The target was a TIGR00725 family protein.

Target sequence: MPYVAVVGGSSCSERQAALAREVGRLLAERAALILCGGLEGVMEHVSRGASDAGGTVIGLLPGADRRSGNPYLTWAVATGMGEMRNALLARAADSLIAIGGGYGTLSEVALALRLGRTVAALDTWRFAPPGETAGRAGSAAEGWGGRGRLVPCETALEAVEVAVRAARERWGA

Starting minibinder sequence: MKKRLIYKDEMTKEERETLEKLEEEAIKAAKKNPDNDKAIRAGFAPFIEYIIKIINKQLEEAEQ

Structure prediction before any mutation:
Amino acid sequence: MPYVAVVGGSSCSERQAALAREVGRLLAERAALILCGGLEGVMEHVSRGASDAGGTVIGLLPGADRRSGNPYLTWAVATGMGEMRNALLARAADSLIAIGGGYGTLSEVALALRLGRTVAALDTWRFAPPGETAGRAGSAAEGWGGRGRLVPCETALEAVEVAVRAARERWGA
Amino acid sequence: MKKRLIYKDEMTKEERETLEKLEEEAIKAAKKNPDNDKAIRAGFAPFIEYIIKIINKQLEEAEQ
Repeated sequence: MPYVAVVGGSSCSERQAALAREVGRLLAERAALILCGGLEGVMEHVSRGASDAGGTVIGLLPGADRRSGNPYLTWAVATGMGEMRNALLARAADSLIAIGGGYGTLSEVALALRLGRTVAALDTWRFAPPGETAGRAGSAAEGWGGRGRLVPCETALEAVEVAVRAARERWGA
Repeated sequence: MKKRLIYKDEMTKEERETLEKLEEEAIKAAKKNPDNDKAIRAGFAPFIEYIIKIINKQLEEAEQ
């Protein structure tokens, strides 16, 4: 069973909300476990899309009160870890989908890449290691001490296919 | 096929207690092994499997 984390802003545009709901639906249809931070915005819209499609969504909350989770979670885990919960999310997941977001999302993406995860990027940060030059052995990510891939995607379907394939390769390969 | 946990008030007391225990073990494993991805996911696996078991049971009961 692939574990796919969905990260994104606690506030989001209408386009990002629609992308998140469709990502949630598509992940549920593929029997992926969805991990998220369990709060508002992208986290809530992906939870809603998955719940409406009969999917399983686990929220890893930063606080100690599981009542702070959005109403569409299958289960809210009150980790009590504060911001350290972002690291747990990245490590527990097999792959990630990032939708919009600010610096909190950027930090989760960077950590996931550092840990060797594939991140499907929808309407969000796009970057490469600074100062990358031709002739360096291995990938740009290995030059930064990691082997992750940031994969720009244009549609929810593309992002889900990238993330699910990467997650299954991590388990089944 | 649609699967979800229907609601906490539809779980038996034994199911809730088991799920909360497995959740606690998952978090304990993560805190004990913060840099070990395999250990973290091995800690989560029983918790996730139990959630799926409850969802499947509730779906079967709803079809009767």

All structures, and the effect of each sequence change, were inferred from computational predictions rather than measured.

When p.Arg41Tyr was modeled, the complex with the target was greatly destabilized. Arg41, in the binder's second helix, had lain against target Tyr3 and Trp171 and formed a salt bridge with target Asp94, despite the nearby positive charge of target Arg170. The variant could not be placed reliably on the target. Tyrosine suits aromatic neighbors but is uncharged, so loss of the salt bridge was a plausible cause.

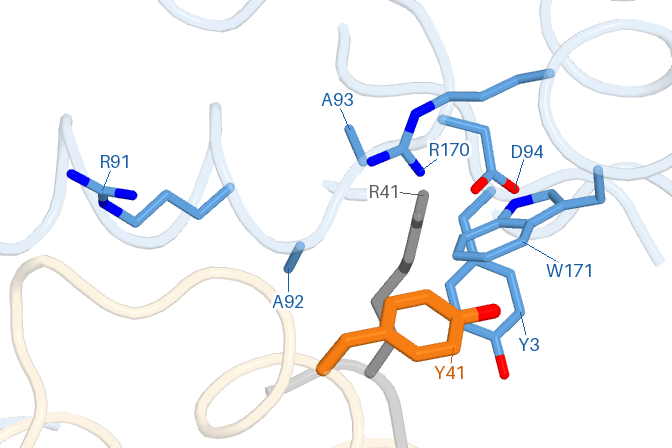
Binder p.Arg41Tyr near target Tyr3, Asp94 and Trp171, with the old side chain in gray, the new one in orange and target residues in blue. In every panel, a dashed line is a polar contact in that particular model; the text follows the consensus of the predictions, so the two can differ.

The binder with p.Asp37Trp was predicted to underperform the parent sequence. Asp37, also in the second helix, had formed salt bridges with target Arg91, Arg117 and Arg170, whereas tryptophan only rested against Arg117. A bulky, neutral ring appeared to be a poor replacement for a carboxylate in this basic cluster.

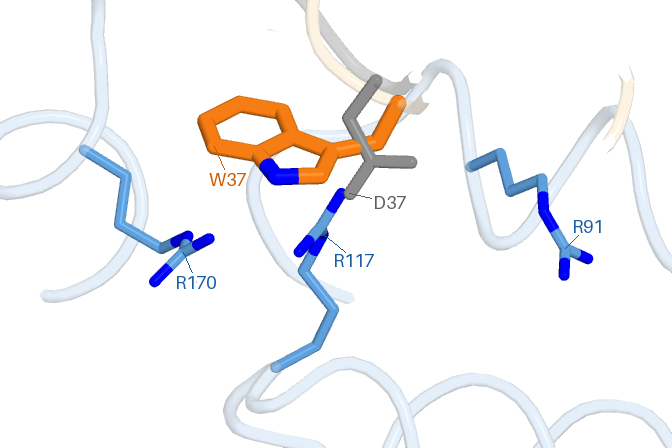
Binder p.Asp37Trp with target Arg91, Arg117 and Arg170.

In the p.Lys31Gly/p.Arg41Glu variant, predicted binding was far weaker than in the parent sequence, and no dependable binding mode emerged. Glycine removed the first-helix side chain that had touched target Met81, while glutamate put a negative charge where binder Arg41 had paired with target Asp94. Charge repulsion and a more flexible helix could both have contributed, but their effects were not separated.

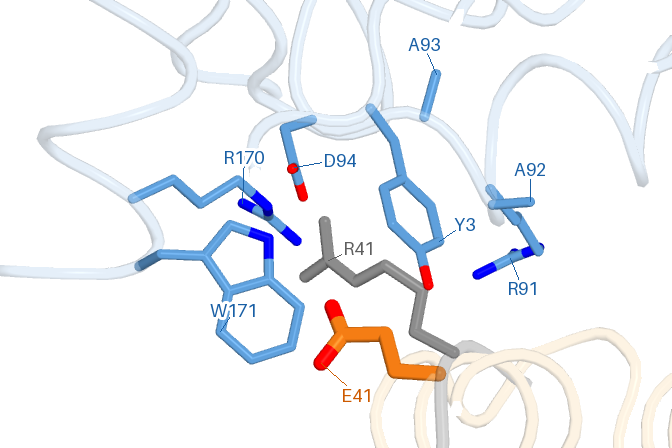
Binder p.Arg41Glu, overlaid on the parent pose, near target Tyr3, Asp94 and Trp171.

Modeling p.Glu23Leu gave a severely destabilized complex. Glu23, in the binder's first helix, had formed a salt bridge with target Arg66, hydrogen-bonded to target Trp75, and made close contact with that residue and target Val77. The variant's position on the target was uncertain, but leucine could supply neither polar interaction, which probably accounted for the loss.

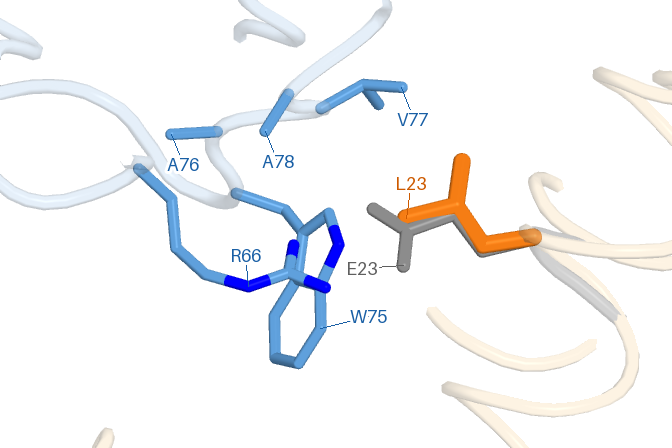
Binder p.Glu23Leu, overlaid on the parent pose, with target Arg66, Trp75 and Val77.

The binder with p.Ile52Leu roughly matched the parent sequence in predicted binding. Either isomer at this second-helix position touched target Met1 and Thr56, suggesting that side-chain branching mattered little here. A new contact between binder Ile40 and target Leu88 brought no evident benefit, and the substitution was not retained.

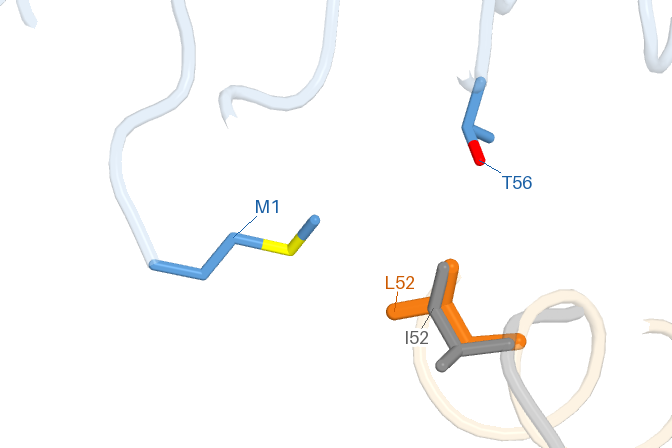
Binder p.Ile52Leu with target Met1 and Thr56.

In the p.Leu5Phe/p.Asp37Asn variant, the computed interaction was weaker than in the parent sequence. Binder Leu5, a loop residue, had lacked a consistent partner, and phenylalanine only grazed target Thr74. Binder Asn37 touched and hydrogen-bonded to target Arg91 but gave up the aspartate's salt bridges. The lost charge offered a possible explanation, although neither substitution was tested alone.

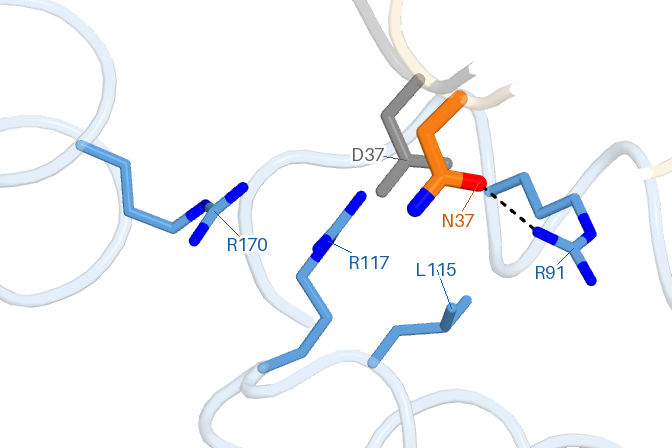
Binder p.Asp37Asn with target Arg91, Leu115, Arg117 and Arg170.

When p.Lys2Gln/p.Glu20Thr/p.Glu23Gln was modeled, the complex was destabilized. Binder loop position 2 made no lasting contact before or after. In the first helix, Thr20 lost the glutamate's contact with target Trp75, while Gln23 kept the hydrogen bond to Trp75 but lost its packing and the salt bridge to target Arg66. Elsewhere, binder Phe47 reached target Ile58, and binder Asp37 parted from target Arg170. The surviving hydrogen bond may have made this loss milder than that with p.Glu23Leu.

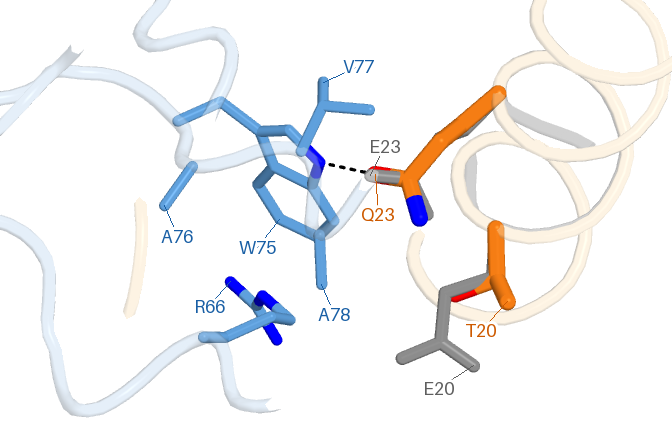
Binder p.Glu20Thr/p.Glu23Gln with target Arg66, Trp75 and Val77.

The binder with p.Glu23Trp was predicted to fall far short of the parent sequence and had no well-defined placement on the target. Like leucine, tryptophan could neither pair with target Arg66 nor offer a side-chain oxygen to target Trp75. Together, the variants at binder position 23 suggested a need for a hydrogen-bond acceptor that hydrophobic bulk could not meet.

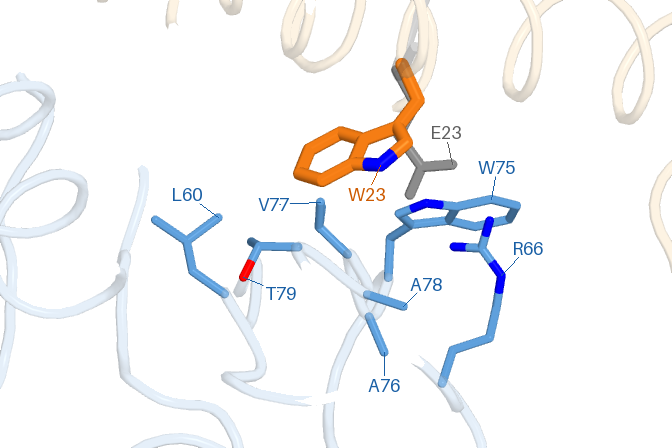
Binder p.Glu23Trp, overlaid on the parent pose, with target Leu60, Arg66, Trp75 and Val77.

In the p.Lys8Glu variant, predicted binding was stronger than in the parent sequence. This binder loop residue stayed against target Trp75 and gained a salt bridge with target Arg66, which no longer paired with binder Glu23. Replacing a positive charge with a negative one near that arginine probably helped. Binder Arg41 also ceased to sit close to the like charge of target Arg170. This variant became the parent sequence.

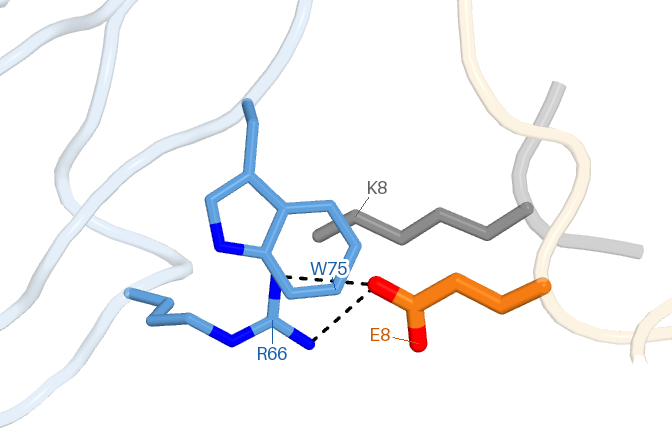
Binder p.Lys8Glu with target Arg66 and Trp75.

When p.Ile6Lys/p.Ile27Tyr was modeled, the complex was strongly destabilized, and its arrangement could not be predicted with confidence. Binder Ile6, in the N-terminal loop, had leaned on target Trp75, and Ile27, in the first helix, on target Val77. A charge at the first hydrophobic contact or a larger ring at the second could have been disruptive, but the pair did not reveal which.

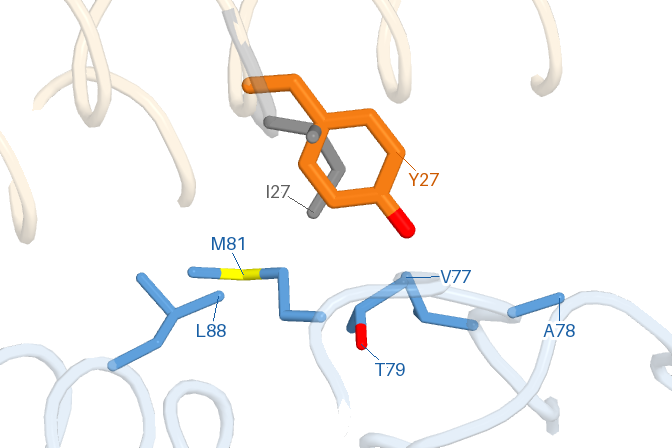
Binder p.Ile27Tyr with target Val77, Met81 and Leu88.

The binder with p.Arg4Asn was expected to bind about as well as the parent sequence. Binder Arg4, in the N-terminal loop, had touched target Gly54 and hydrogen-bonded to its backbone. Asparagine did so with both Gly54 and Gly55, and its own backbone bonded to target Thr74. The added contacts yielded no clear gain, and the substitution was not retained at this step.

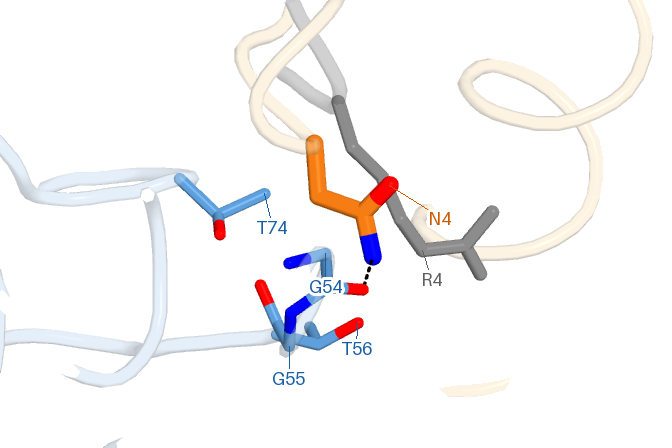
Binder p.Arg4Asn with target Gly54, Gly55, Thr56 and Thr74.

In the p.Arg4Ser/p.Asp37Trp variant, modeled binding was weaker than in the parent sequence. Binder Ser4 traded the hydrogen bond to target Gly54 for bonds to target Ser51 and Thr74, and binder Ile6 also reached Thr74. Binder Trp37 lay against target Arg117 and Arg170, but the salt bridges to Arg91 and Arg117 were gone. Because p.Asp37Trp alone had been unfavorable, it was the likelier cause.

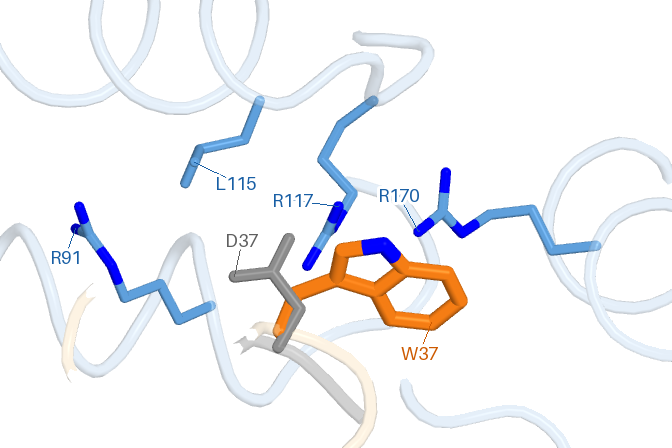
Binder p.Asp37Trp with target Arg91, Leu115, Arg117 and Arg170.

Modeling p.Ile6Val left the stability of the complex essentially unaffected. Valine preserved the binder loop's contact with target Trp75, suggesting that a slightly smaller aliphatic side chain sufficed. The parent sequence kept isoleucine.

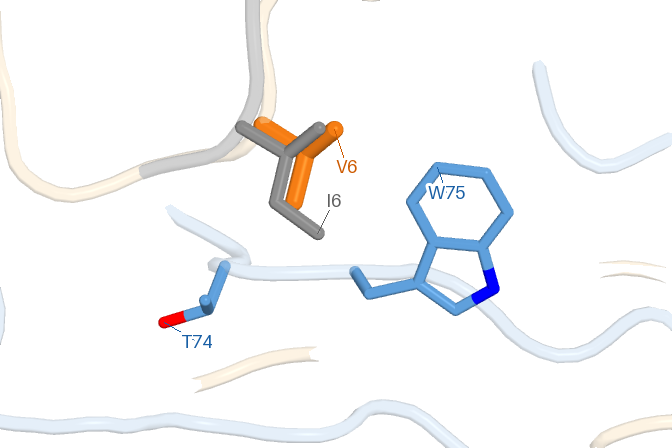
Binder p.Ile6Val with target Thr74 and Trp75.

The binder with p.Asp37Asn/p.Ile40Val/p.Ile55Lys was predicted to outbind the parent sequence by a wide margin. All three positions lay in the second helix. Asn37 exchanged salt bridges for hydrogen bonds to target Arg170 and the backbone of target Arg91, while Val40 preserved contact with target Arg91 and Ala92. Where binder Ile55 had simply touched target Thr74, lysine hydrogen-bonded to target Thr56 and the backbone of Gly54 and Gly55, as suits a flexible side chain ending in an amino group.

Elsewhere, binder Leu5, Ile6 and Ile27 gained contacts with target Tyr72, Thr74 and Leu88, respectively. Binder Pro34 and Asp35 lost their polar links to target Arg91, and binder Arg4 its hydrogen bond to target Gly54. No single substitution could be credited, particularly as p.Asp37Asn had also appeared in an unfavorable variant. All three were carried forward.

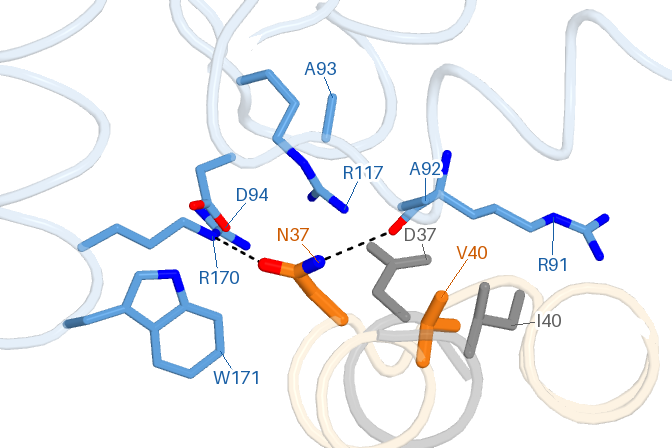
Binder p.Asp37Asn/p.Ile40Val with target Arg91, Ala92, Arg117 and Arg170.

In the p.Arg4Asn/p.Lys31Arg variant, the computed interaction was stronger than in the parent sequence. Binder Asn4 remained against target Gly54, reached target Ser51 and hydrogen-bonded to the backbone of target Gly55. Binder Arg31 kept the lysine's contacts with target Met81 and Arg91 and extended to target Leu88. Binder Ile6 gained a backbone-to-backbone hydrogen bond with target Thr74, and binder Ile52 met target Thr56, while binder Leu5 left target Tyr72. Since p.Arg4Asn alone had been neutral, the gain may have depended on Arg31 or on the altered background. Both substitutions were kept.

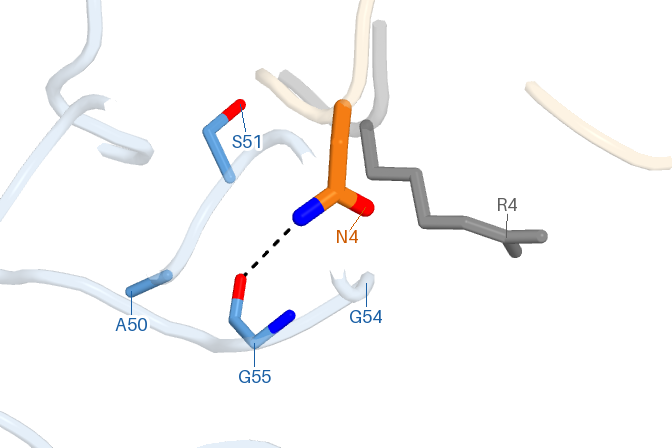
Binder p.Arg4Asn with target Ala50, Ser51, Gly54 and Gly55.

When p.Met1Ser/p.Ile27Leu was modeled, the complex was destabilized. The binder's first residue had no persistent partner in either form. Binder Leu27 still touched target Val77 but met target Thr79 instead of Leu88. The N-terminal loop gained contacts with target Tyr72 and Thr74, yet binder Arg31, Ile52 and Lys55 lost interactions with target Arg91, Thr56 and Gly55, respectively. Altered branching at position 27 may have shifted the fit, although it was not tested alone.

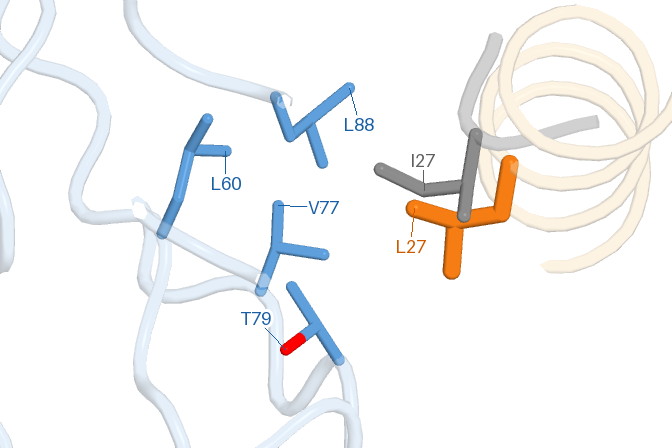
Binder p.Ile27Leu with target Leu60, Val77, Thr79 and Leu88.

The binder with p.Lys21Arg approximately matched the parent sequence in predicted binding. This first-helix position kept its positive charge and did not consistently engage the target with either side chain. The substitution was not retained.

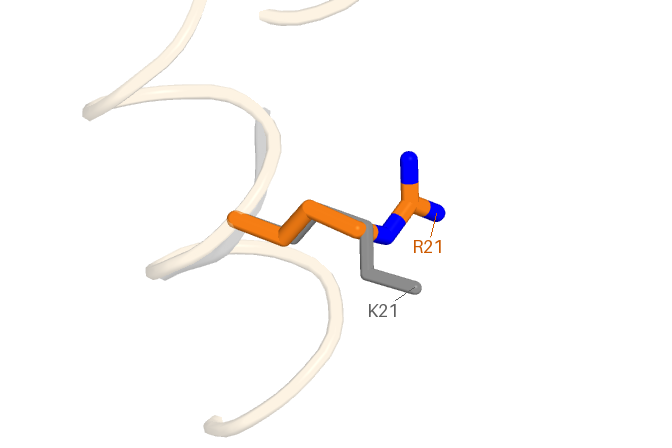
Binder p.Lys21Arg, with no target residue near enough to be drawn.

The best design overall carried p.Arg4Asn/p.Lys8Glu/p.Lys31Arg/p.Asp37Asn/p.Ile40Val/p.Ile55Lys. Its interface was modeled with confidence, and it was predicted to bind far better than the starting minibinder.

Final sequence: MKKNLIYEDEMTKEERETLEKLEEEAIKAARKNPDNNKAVRAGFAPFIEYIIKIKNKQLEEAEQ

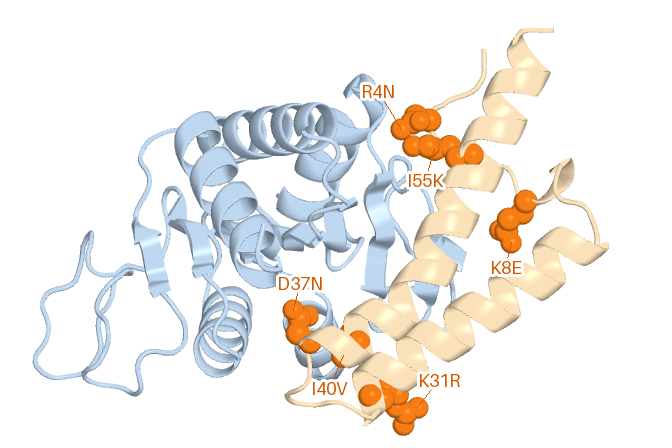
The whole final complex, with the target in pale blue, the binder in pale orange and side chains that differ from the start as orange spheres.

Overall, the predictions favored a binder that covered the target's hydrophobic surface and met the surrounding polar groups. Binder Ile6, Met11, Leu19, Phe47 and Ile51 gathered around target Trp75, binder Ile27 spanned target Val77 and Leu88, and binder Ile48 covered target Tyr3, Leu33 and Ile58, although most of these positions were never varied. Valine was tolerated at binder position 6, and leucine at 52. The clearest polar preferences were for arginine at 41 opposite target Asp94, glutamate at 23 beside target Trp75, and glutamate at 8 opposite target Arg66. Binder Asn37 among the target's arginines, Val40 against target Ala92 and Lys55 at the target's Gly54–Gly55 loop were favored as a group, as was the pair Asn4 and Arg31. The predictions argued against tyrosine at binder position 41, hydrophobic replacements at 23 and tryptophan at 37. With less certainty, because other substitutions accompanied them, they also disfavored glutamate at 41, glycine at 31, lysine at 6, and tyrosine or leucine at 27.